A nanobody against an Aeromonas helix-turn-helix protein, swap by swap

The starting design is a 113-residue nanobody that lies across a helix and the neighboring strands and loops of its target, a helix-turn-helix domain-containing protein from Aeromonas. Every structure and outcome here is computed, not measured.

Target sequence: MINAFEIDNNQAENIINIEEGYLTDVKAKEIKPAKLSETVSAFANSGGGDIYLGIEEDSRTGLRRWNGYADQEAANDVIHVLFNAHPFGNHLTFEFLSCENETGYVLHIIVKKLSTLLNLQKEKYL

Starting nanobody: QVQLVESGGGLVQPGRSLRLSCAASGYTYTNYNAAWYRQAPGKQRELVASISGRGKIYYADSVKGRFTISRDNGKNTVYLQMNSLKPEDTAVYYCNVRLGDYWGQGTQVTVSS

Here is the predicted structure of the unmutated complex.
């Protein structure tokens, strides 16, 4: 069961304008699953991190926009792909975020870091 | 409710300067996307300058080096400093916040001899 949270305008603006870095990223909801999986894998193999799916950025101007999934079911395919991804799928937590003044749900992906020993054990059994 | 009020337009001679202001009310965010657009008669509205919530600034090629966008979060106001004005800058200038969610009514800028 994936929890959904309604947040206020200030929290939404903080997410839209979040500083991207080694442990934080924003992605449009139209991102291809393979590209998203690369980011998730990188975070899992480092310090973990947070990914917000449903934040668009104009590459020319740098302007960002909340443009989330129309409903929670619209994110089922991306959640399914990531949840079943080896070896990091068991290290992901998903949350839906909504805001009265923003369109649709942003999917917050919380990535727990992997250990070197845990990665070797999972590869052994797969 | 959000209200945007532009000011600072007017009639000026070529080569002169104007400073446009856009005061926002009813919007409590300290950092938000803001932009200036302009529309000349019979033309489509065009993006002149923008400042993102993260502070990234963009200028249209036609105004780069002459115009400066800035923001005073304490006054909830966005500015457009327009230097070295040309007749082709003549237009109604519109303030916009949150990528088209909120628009001002516009302020006329006329650059003529």
């Amino acid at each position: 069961m994936i929890n959904a949270f309604e947040i206020d305008n200030n929290q939404a603006e903080n997410i839209i304008n979040i500083e991207e870095g080694y442990l934080t990223d924003v992605k449009a909801k139209e991102i291809k699953p393979a590209k998203l999986s690369e980011t998730v894998s990188a975070f899992a193999n480092s310090g973990g991190g947070d990914i917000y799916l449903g934040i668009e950025e104009d590459s020319r101007t740098g302007l960002r926009r909340w443009n989330g999934y129309a409903d929670q079911e619209a994110a089922n395919d991306v959640i399914h792909v990531l949840f079943n991804a080896h070896p990091f799928g068991n290290h992901l937590t998903f949350e839906f975020l909504s805001c009265e003044n923003e369109t649709g749900y942003v999917l917050h992906i919380i990535v727990k870091k992997l250990s070197t020993l845990l990665n070797l054990q999972k590869e052994k059994y797969l | 409710q959000v209200q945007l009020v532009e000011s600072g337009g007017g009639l000026v001679q070529p080569g002169r300067s104007l400073r446009l202001s856009c005061a926002a009310s009813g919007y409590t965010y300290t950092n938000y996307n803001a932009a200036w657009y302009r529309q000349a008669p019979g033309k489509q509205r065009e993006l002149v300058a923008s400042i993102s919530g993260r502070g990234k600034i963009y200028y249209a090629d036609s105004v780069k080096g002459r115009f400066t966008i800035s923001r005073d979060n304490g006054k909830n106001t966005v500015y457009l400093q327009m230097n070295s004005l040309k007749p082709e800058d003549t237009a109604v200038y519109y303030c916009n916040v949150r990528l088209g969610d909120y628009w001002g009514q516009g302020t006329q800028v006329t650059v003529s001899s």

Residues are numbered sequentially along each chain, not by an antibody scheme. In the binder's CDR1 loop, Y27 and Y29 meet the target helix around N9 and E13. CDR2 covers the target's R60 to R64, with binder S50 and S52 against its L63. In CDR3, L99 also reaches that leucine, while R98 pairs with target E102.

The first step is S50F/Y58E. Binder S50 rests on target L63, and Y58 lies against target R60 and T61. Applied to this binder, the pair is predicted to be highly detrimental to binding. No reliable pose emerges. Phenylalanine may crowd the leucine, or glutamate may be a poor substitute for the tyrosine ring.

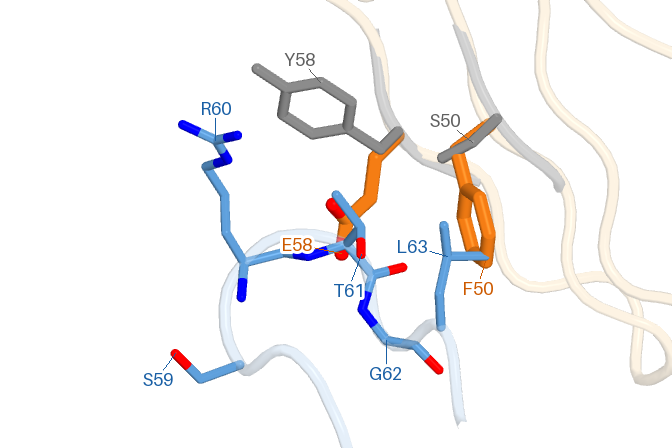
Y58E and S50F overlaid on the earlier pose near target R60, T61 and L63, with old side chains gray, new ones orange and target residues blue. Dashes in these pictures mark polar contacts in a single prediction; the discussion ignores those that don't recur across predictions.

Next is S52D/K56I, changing a serine that touches target L63 and a lysine lying along target T61 and G62. I'd call this a predicted loser by a wide margin. The variant cannot be placed with confidence, though a charged aspartate beside a greasy leucine is a plausible problem.

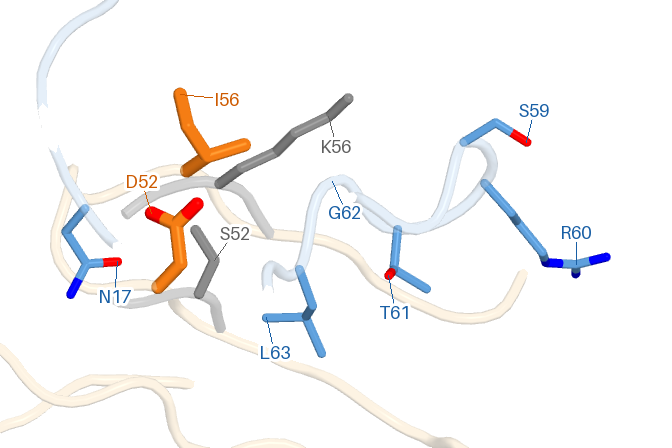
K56I and S52D near target T61, G62 and L63.

In Y27N/Y32D/G53R, the outgoing Y27 hydrogen-bonds to target E13, Y32 grazes that glutamate, and G53 just reaches target N17. Against the target, this form is predicted to perform far worse than the current lead, still the starting design. Its position is uncertain. Asparagine may be too short to keep the hydrogen bond, and arginine may not fit where glycine did.

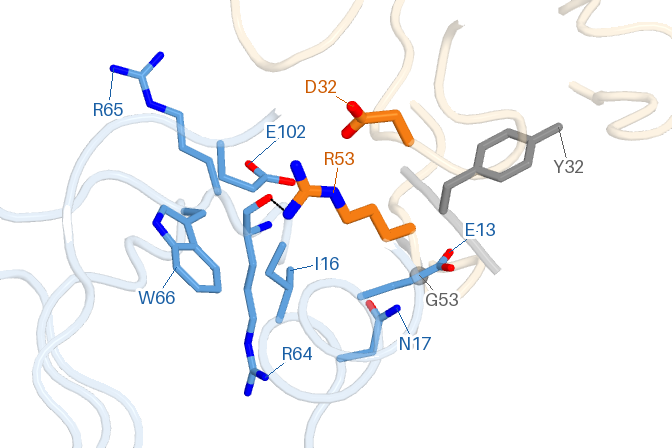
G53R and Y32D near target E13, N17 and R64.

I51V/S52L/Y58R stays within CDR2, where I51 brushes target L63, S52 sits against it, and Y58 covers target R60 and T61. The binder carrying these swaps is expected to underperform the lead badly, and it has no convincing pose. Leucine could overfill position 52, while the new arginine could repel target R60.

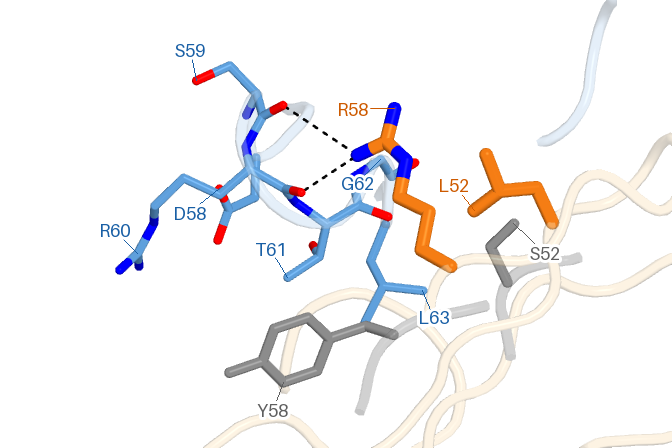
Y58R and S52L near target R60, T61 and L63.

N31T/S50A/I51M changes an asparagine that skims target E13 and N17, along with two neighbors of target L63. Introduced into the binder, these swaps lower the predicted affinity. A50 and M51 meet the leucine much as their predecessors did, but T31 has no lasting contact, and target G62 now touches binder S52 instead of K56. These small shifts don't clearly explain the loss.

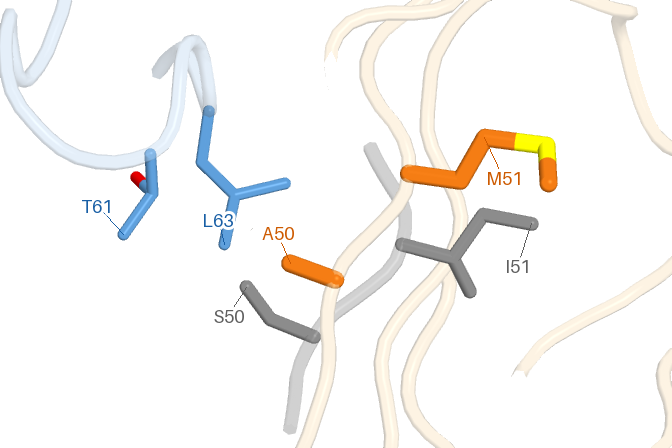
S50A and I51M near target T61 and L63.

Then comes R54E/Y58Q/L99Y. R54 leans on target N17 and R64, close to the latter's like charge. Y58 covers target R60 and T61, and L99 touches target L63 and R65. The computed result for binding is a large loss relative to the lead, with no dependable pose. Reversing the charge might seem helpful, but target E19 and E57 are also nearby, and either of the other swaps could be responsible.

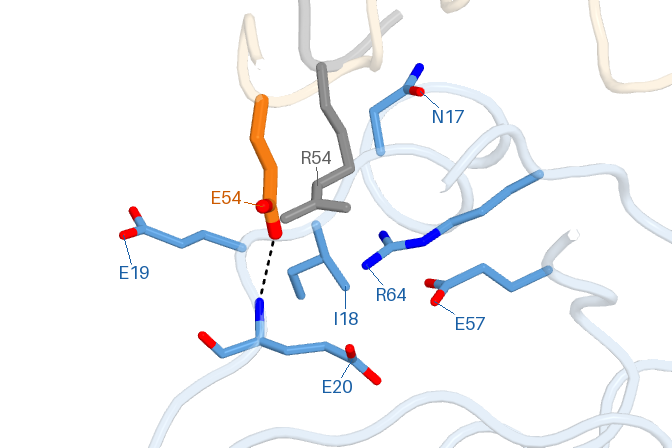
R54E near target N17, E19, E57 and R64.

Y32P/R98Q/L99W replaces the tyrosine grazing target E13, the arginine salt-bridged to target E102, and the leucine on target L63 and R65. This set is predicted to be beneficial for binding, and it becomes the current lead.

W99 spreads over target E56, E57, D58, L63, R64 and R65, and its backbone hydrogen-bonds to that last arginine. Q98 gives up the salt bridge, while P32 remains a marginal contact. Elsewhere, binder Y29 picks up target I16 and a hydrogen bond to E102, R54 bonds to the backbone of target G62, and K56 loses its packing. The broad tryptophan ring, well suited to lying across long side chains, probably drives the gain, although no variant isolates it.

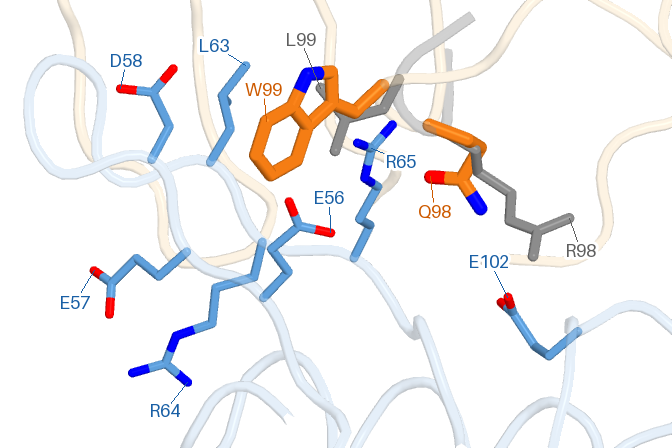
L99W and R98Q near target E56 to D58, L63 to R65, and E102.

From that design, Y29T/G53T/W99D alters the tyrosine touching target N9, E13, I16 and E102, the glycine near target N17, and the tryptophan spanning the strands. I'd call it a heavy loser for predicted binding. No trustworthy complex forms, perhaps because two large rings are gone and an aspartate would face the target's acidic E56 to D58.

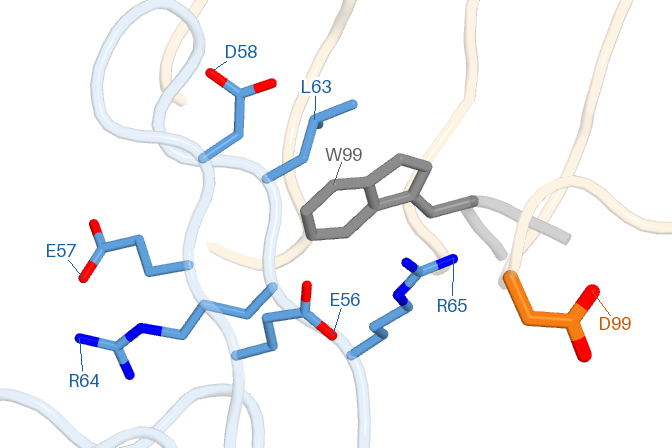
W99D overlaid on the earlier pose near target E56 to D58 and R65.

In T30Y/P32I/Y58L, the old T30 bonds through its backbone to target E13, P32 lightly touches that residue, and Y58 lies on target R60 and T61. This form performs worse than the lead in the prediction. Y30 keeps the backbone bond, I32 makes no consistent contact, and L58 retains only target T61. Despite some new contacts elsewhere, binder S50 and S52 leave target L63, and N33 loses its bond to target R64. The binder may have shifted away from its central contacts.

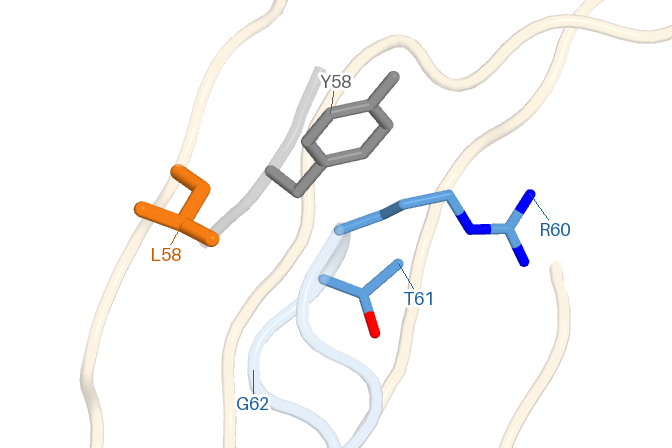
Y58L near target R60, T61 and G62.

A35M/D101S changes two binder residues that have no regular contact with the target. The resulting design is expected to outperform the lead and takes its place. M35 reaches target L63, while S101 stays out of contact. Binder K56 regains target T61, and W99 covers less of the strands. Methionine against leucine is a reasonable hydrophobic match, but removing a negative charge could also help against this acidic target.

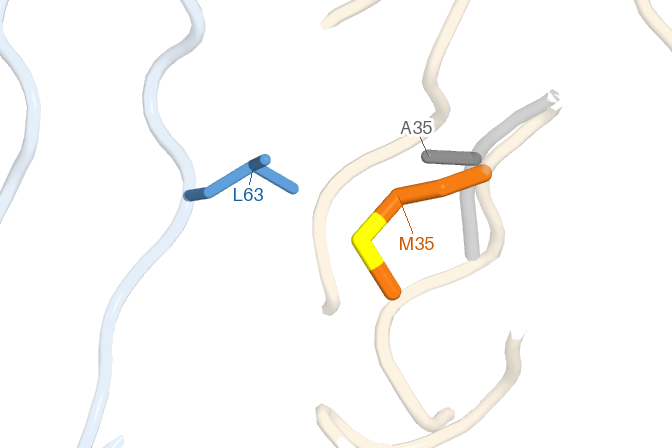
A35M near target L63.

T30N/G100K follows, replacing the threonine whose backbone bonds to target E13 and a glycine with no settled partner. Together the swaps compromise the modelled affinity. N30 keeps the backbone bond, and K100 adds a salt bridge to target E102 and a hydrogen bond to the backbone of target N101. Binder Y29 slips off target I16, but the contacts otherwise offer little explanation.

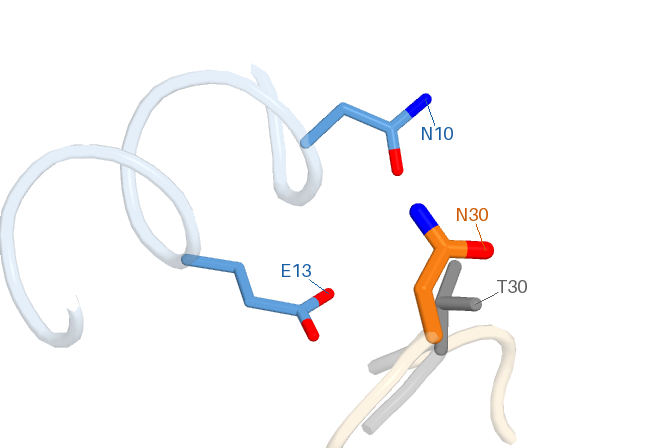
T30N near target N10 and E13.

T30I/Y58S revisits that threonine beside target E13, along with the tyrosine on target R60 and T61. For binding, the predicted result is a steep loss. I30 preserves the backbone bond, and S58 hydrogen-bonds to target R60 while touching T61. However, binder Y29 loses target N9, I16 and E102. A new polar contact apparently cannot make up for the missing ring and the looser hold on the helix.

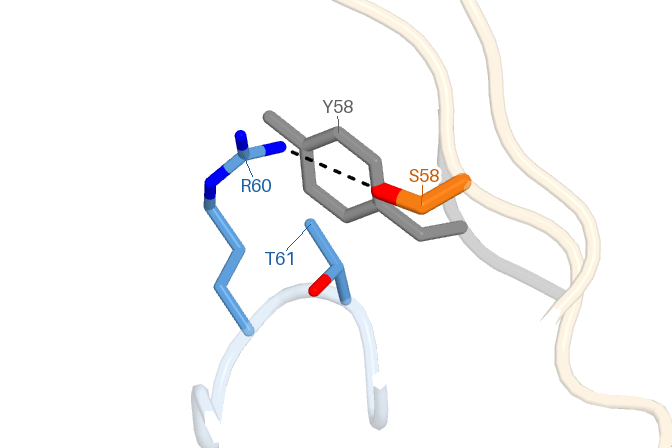
Y58S near target R60 and T61.

N33D/M35A/W99Y changes three residues that touch target L63. N33 also bonds to the backbone of target R64, and W99 lies on target R65. The combination is predicted to be detrimental to binding. D33 keeps the asparagine's contacts and Y99 covers target L63 to R65, but binder A35 and S52 no longer hold the leucine. Thinner packing there may contribute, as may the added negative charge.

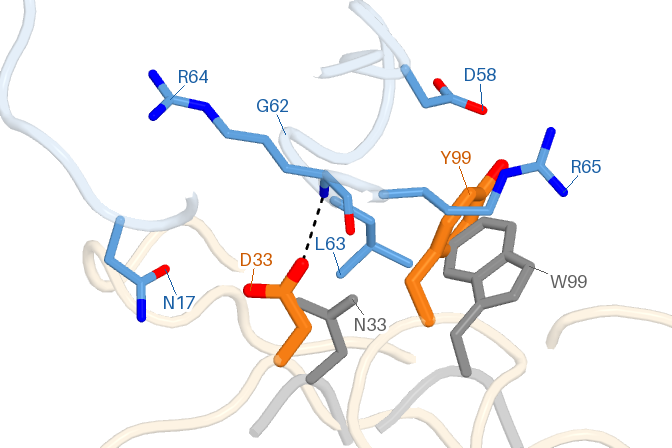
W99Y and N33D near target N17, L63, R64 and R65.

M35A/S52A/G100K replaces the methionine and serine on target L63, plus the glycine that lacks a stable contact. I'd call this a predicted winner, and it is carried forward as the current lead.

A52 nestles against target G62 and L63, while A35 only skims the leucine. K100 again engages target E102 and the backbone of N101. On the helix, binder Y27 gains target N9 and N10 as Y29 gives up several contacts. Alanine plausibly suits a tight, nonpolar spot better than serine. The other two swaps have each appeared in a losing design, which makes S52A an appealing explanation, but their partners differed, so the credit stays shared.

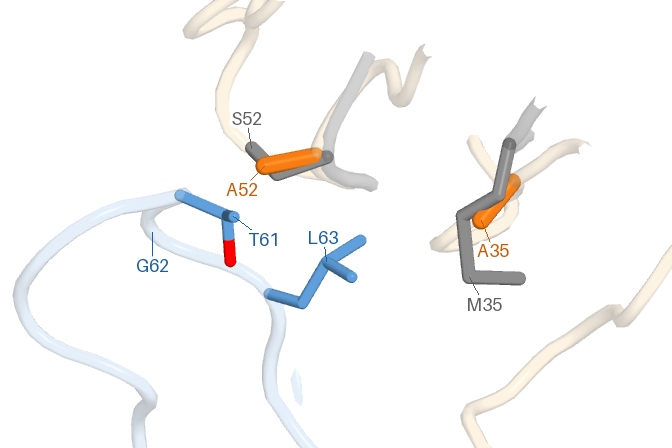
S52A and M35A near target T61, G62 and L63.

T30V/S50R/K100S changes the threonine bonded to target E13, the serine on target L63, and the lysine paired with target E102. This form is computed to perform far worse than the lead, and its placement is unresolved. Arginine would put bulk and charge beside the leucine, and serine cannot supply the salt bridge. Either could matter.

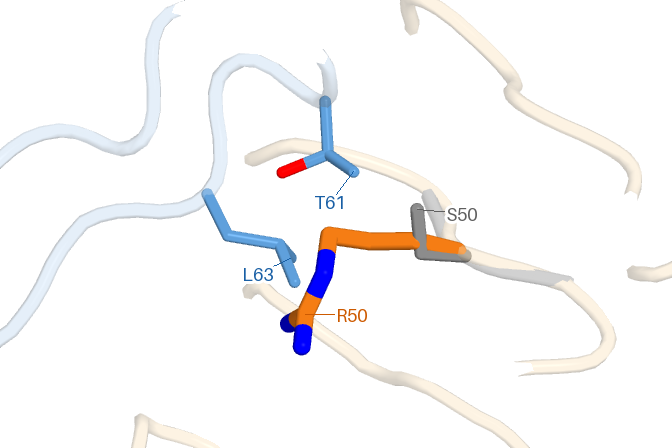
S50R overlaid on the earlier pose near target T61 and L63.

In T30S/N33D/A52S, the outgoing T30 bonds to target E13, N33 now bonds to both target N17 and the backbone of R64, and A52 touches target G62 and L63. This variant is expected to fall far short of the lead. S30 adds a hydrogen bond to target E13, but binder Y27 loses its own. D33 keeps the backbone bond while losing target N17, and S52 makes only glancing contact. That fits a preference for asparagine at 33 and alanine at 52, without separating their effects.

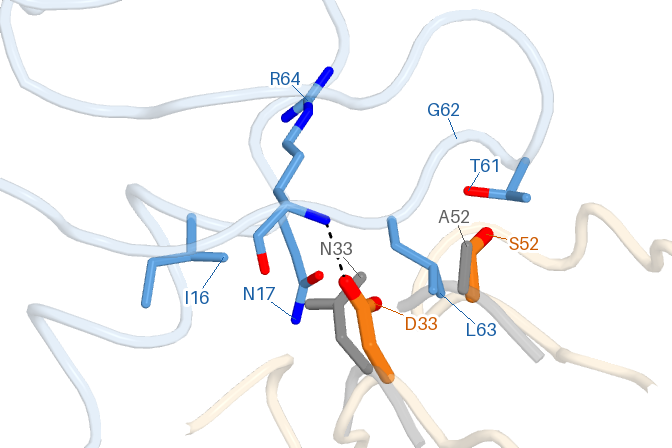
N33D and A52S near target N17, G62, L63 and R64.

T30S/N33L/G53K again changes the threonine at target E13 and the asparagine bridging target N17 and R64, along with the glycine that brushes N17. These swaps sharply reduce the predicted affinity and leave no credible pose. Leucine cannot make asparagine's side-chain hydrogen bonds, and position 53 may need glycine's small size or flexibility.

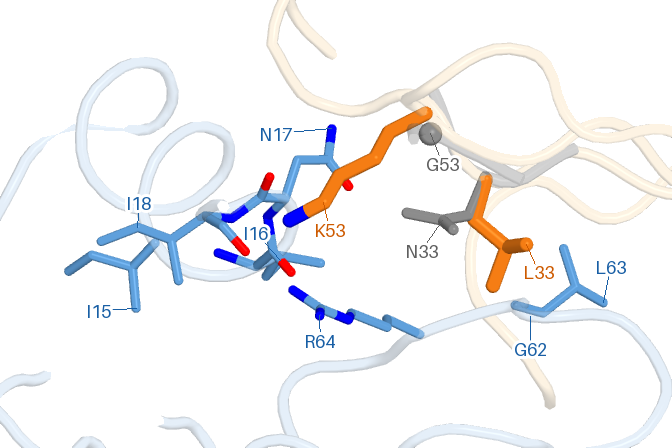
N33L and G53K overlaid on the earlier pose near target N17, L63 and R64.

The best design overall is therefore the one reached with M35A/S52A/G100K. It differs from the start by Y32P/S52A/R98Q/L99W/G100K/D101S, with position 35 back at alanine. It is predicted to bind far better than the starting nanobody, with a confidently modelled interface.

Final nanobody: QVQLVESGGGLVQPGRSLRLSCAASGYTYTNPNAAWYRQAPGKQRELVASIAGRGKIYYADSVKGRFTISRDNGKNTVYLQMNSLKPEDTAVYYCNVQWKSYWGQGTQVTVSS

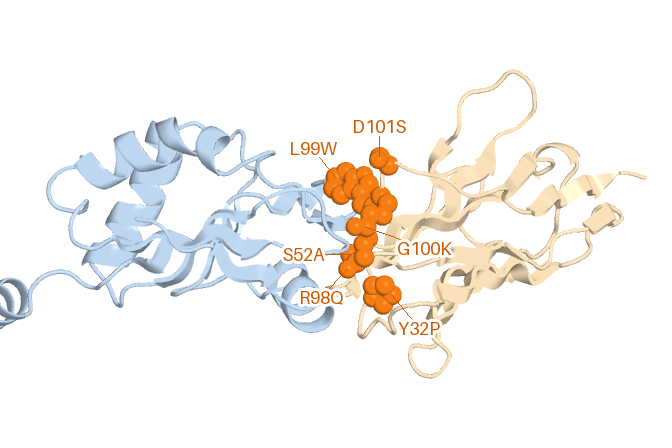
The whole final complex, with the target pale blue, the binder pale orange, and side chains that differ from the start as orange spheres.

For this target, the predictions favor a broad aromatic side chain at binder position 99, where tryptophan covers target E56 to D58 and L63 to R65. Beside target L63 they favor small residues, serine at 50 and alanine at 52. Around that center, the preferred binder has tyrosine at 58 over target R60 and T61, neutral asparagine at 33 bonding to target N17 and the backbone of R64, and lysine at 100 paired with target E102. Tyrosines at 27 and 29 hold the target helix.

The predictions disfavor designs with bulk or charge at binder positions 50 and 52, aspartate at 33 or 99, or any tested replacement for T30, G53 or Y58. Since the swaps always come in groups, these are patterns across designs and do not settle the effect of any one residue. They do suggest judging each new hydrogen bond or salt bridge alongside whatever the rest of the interface gives up.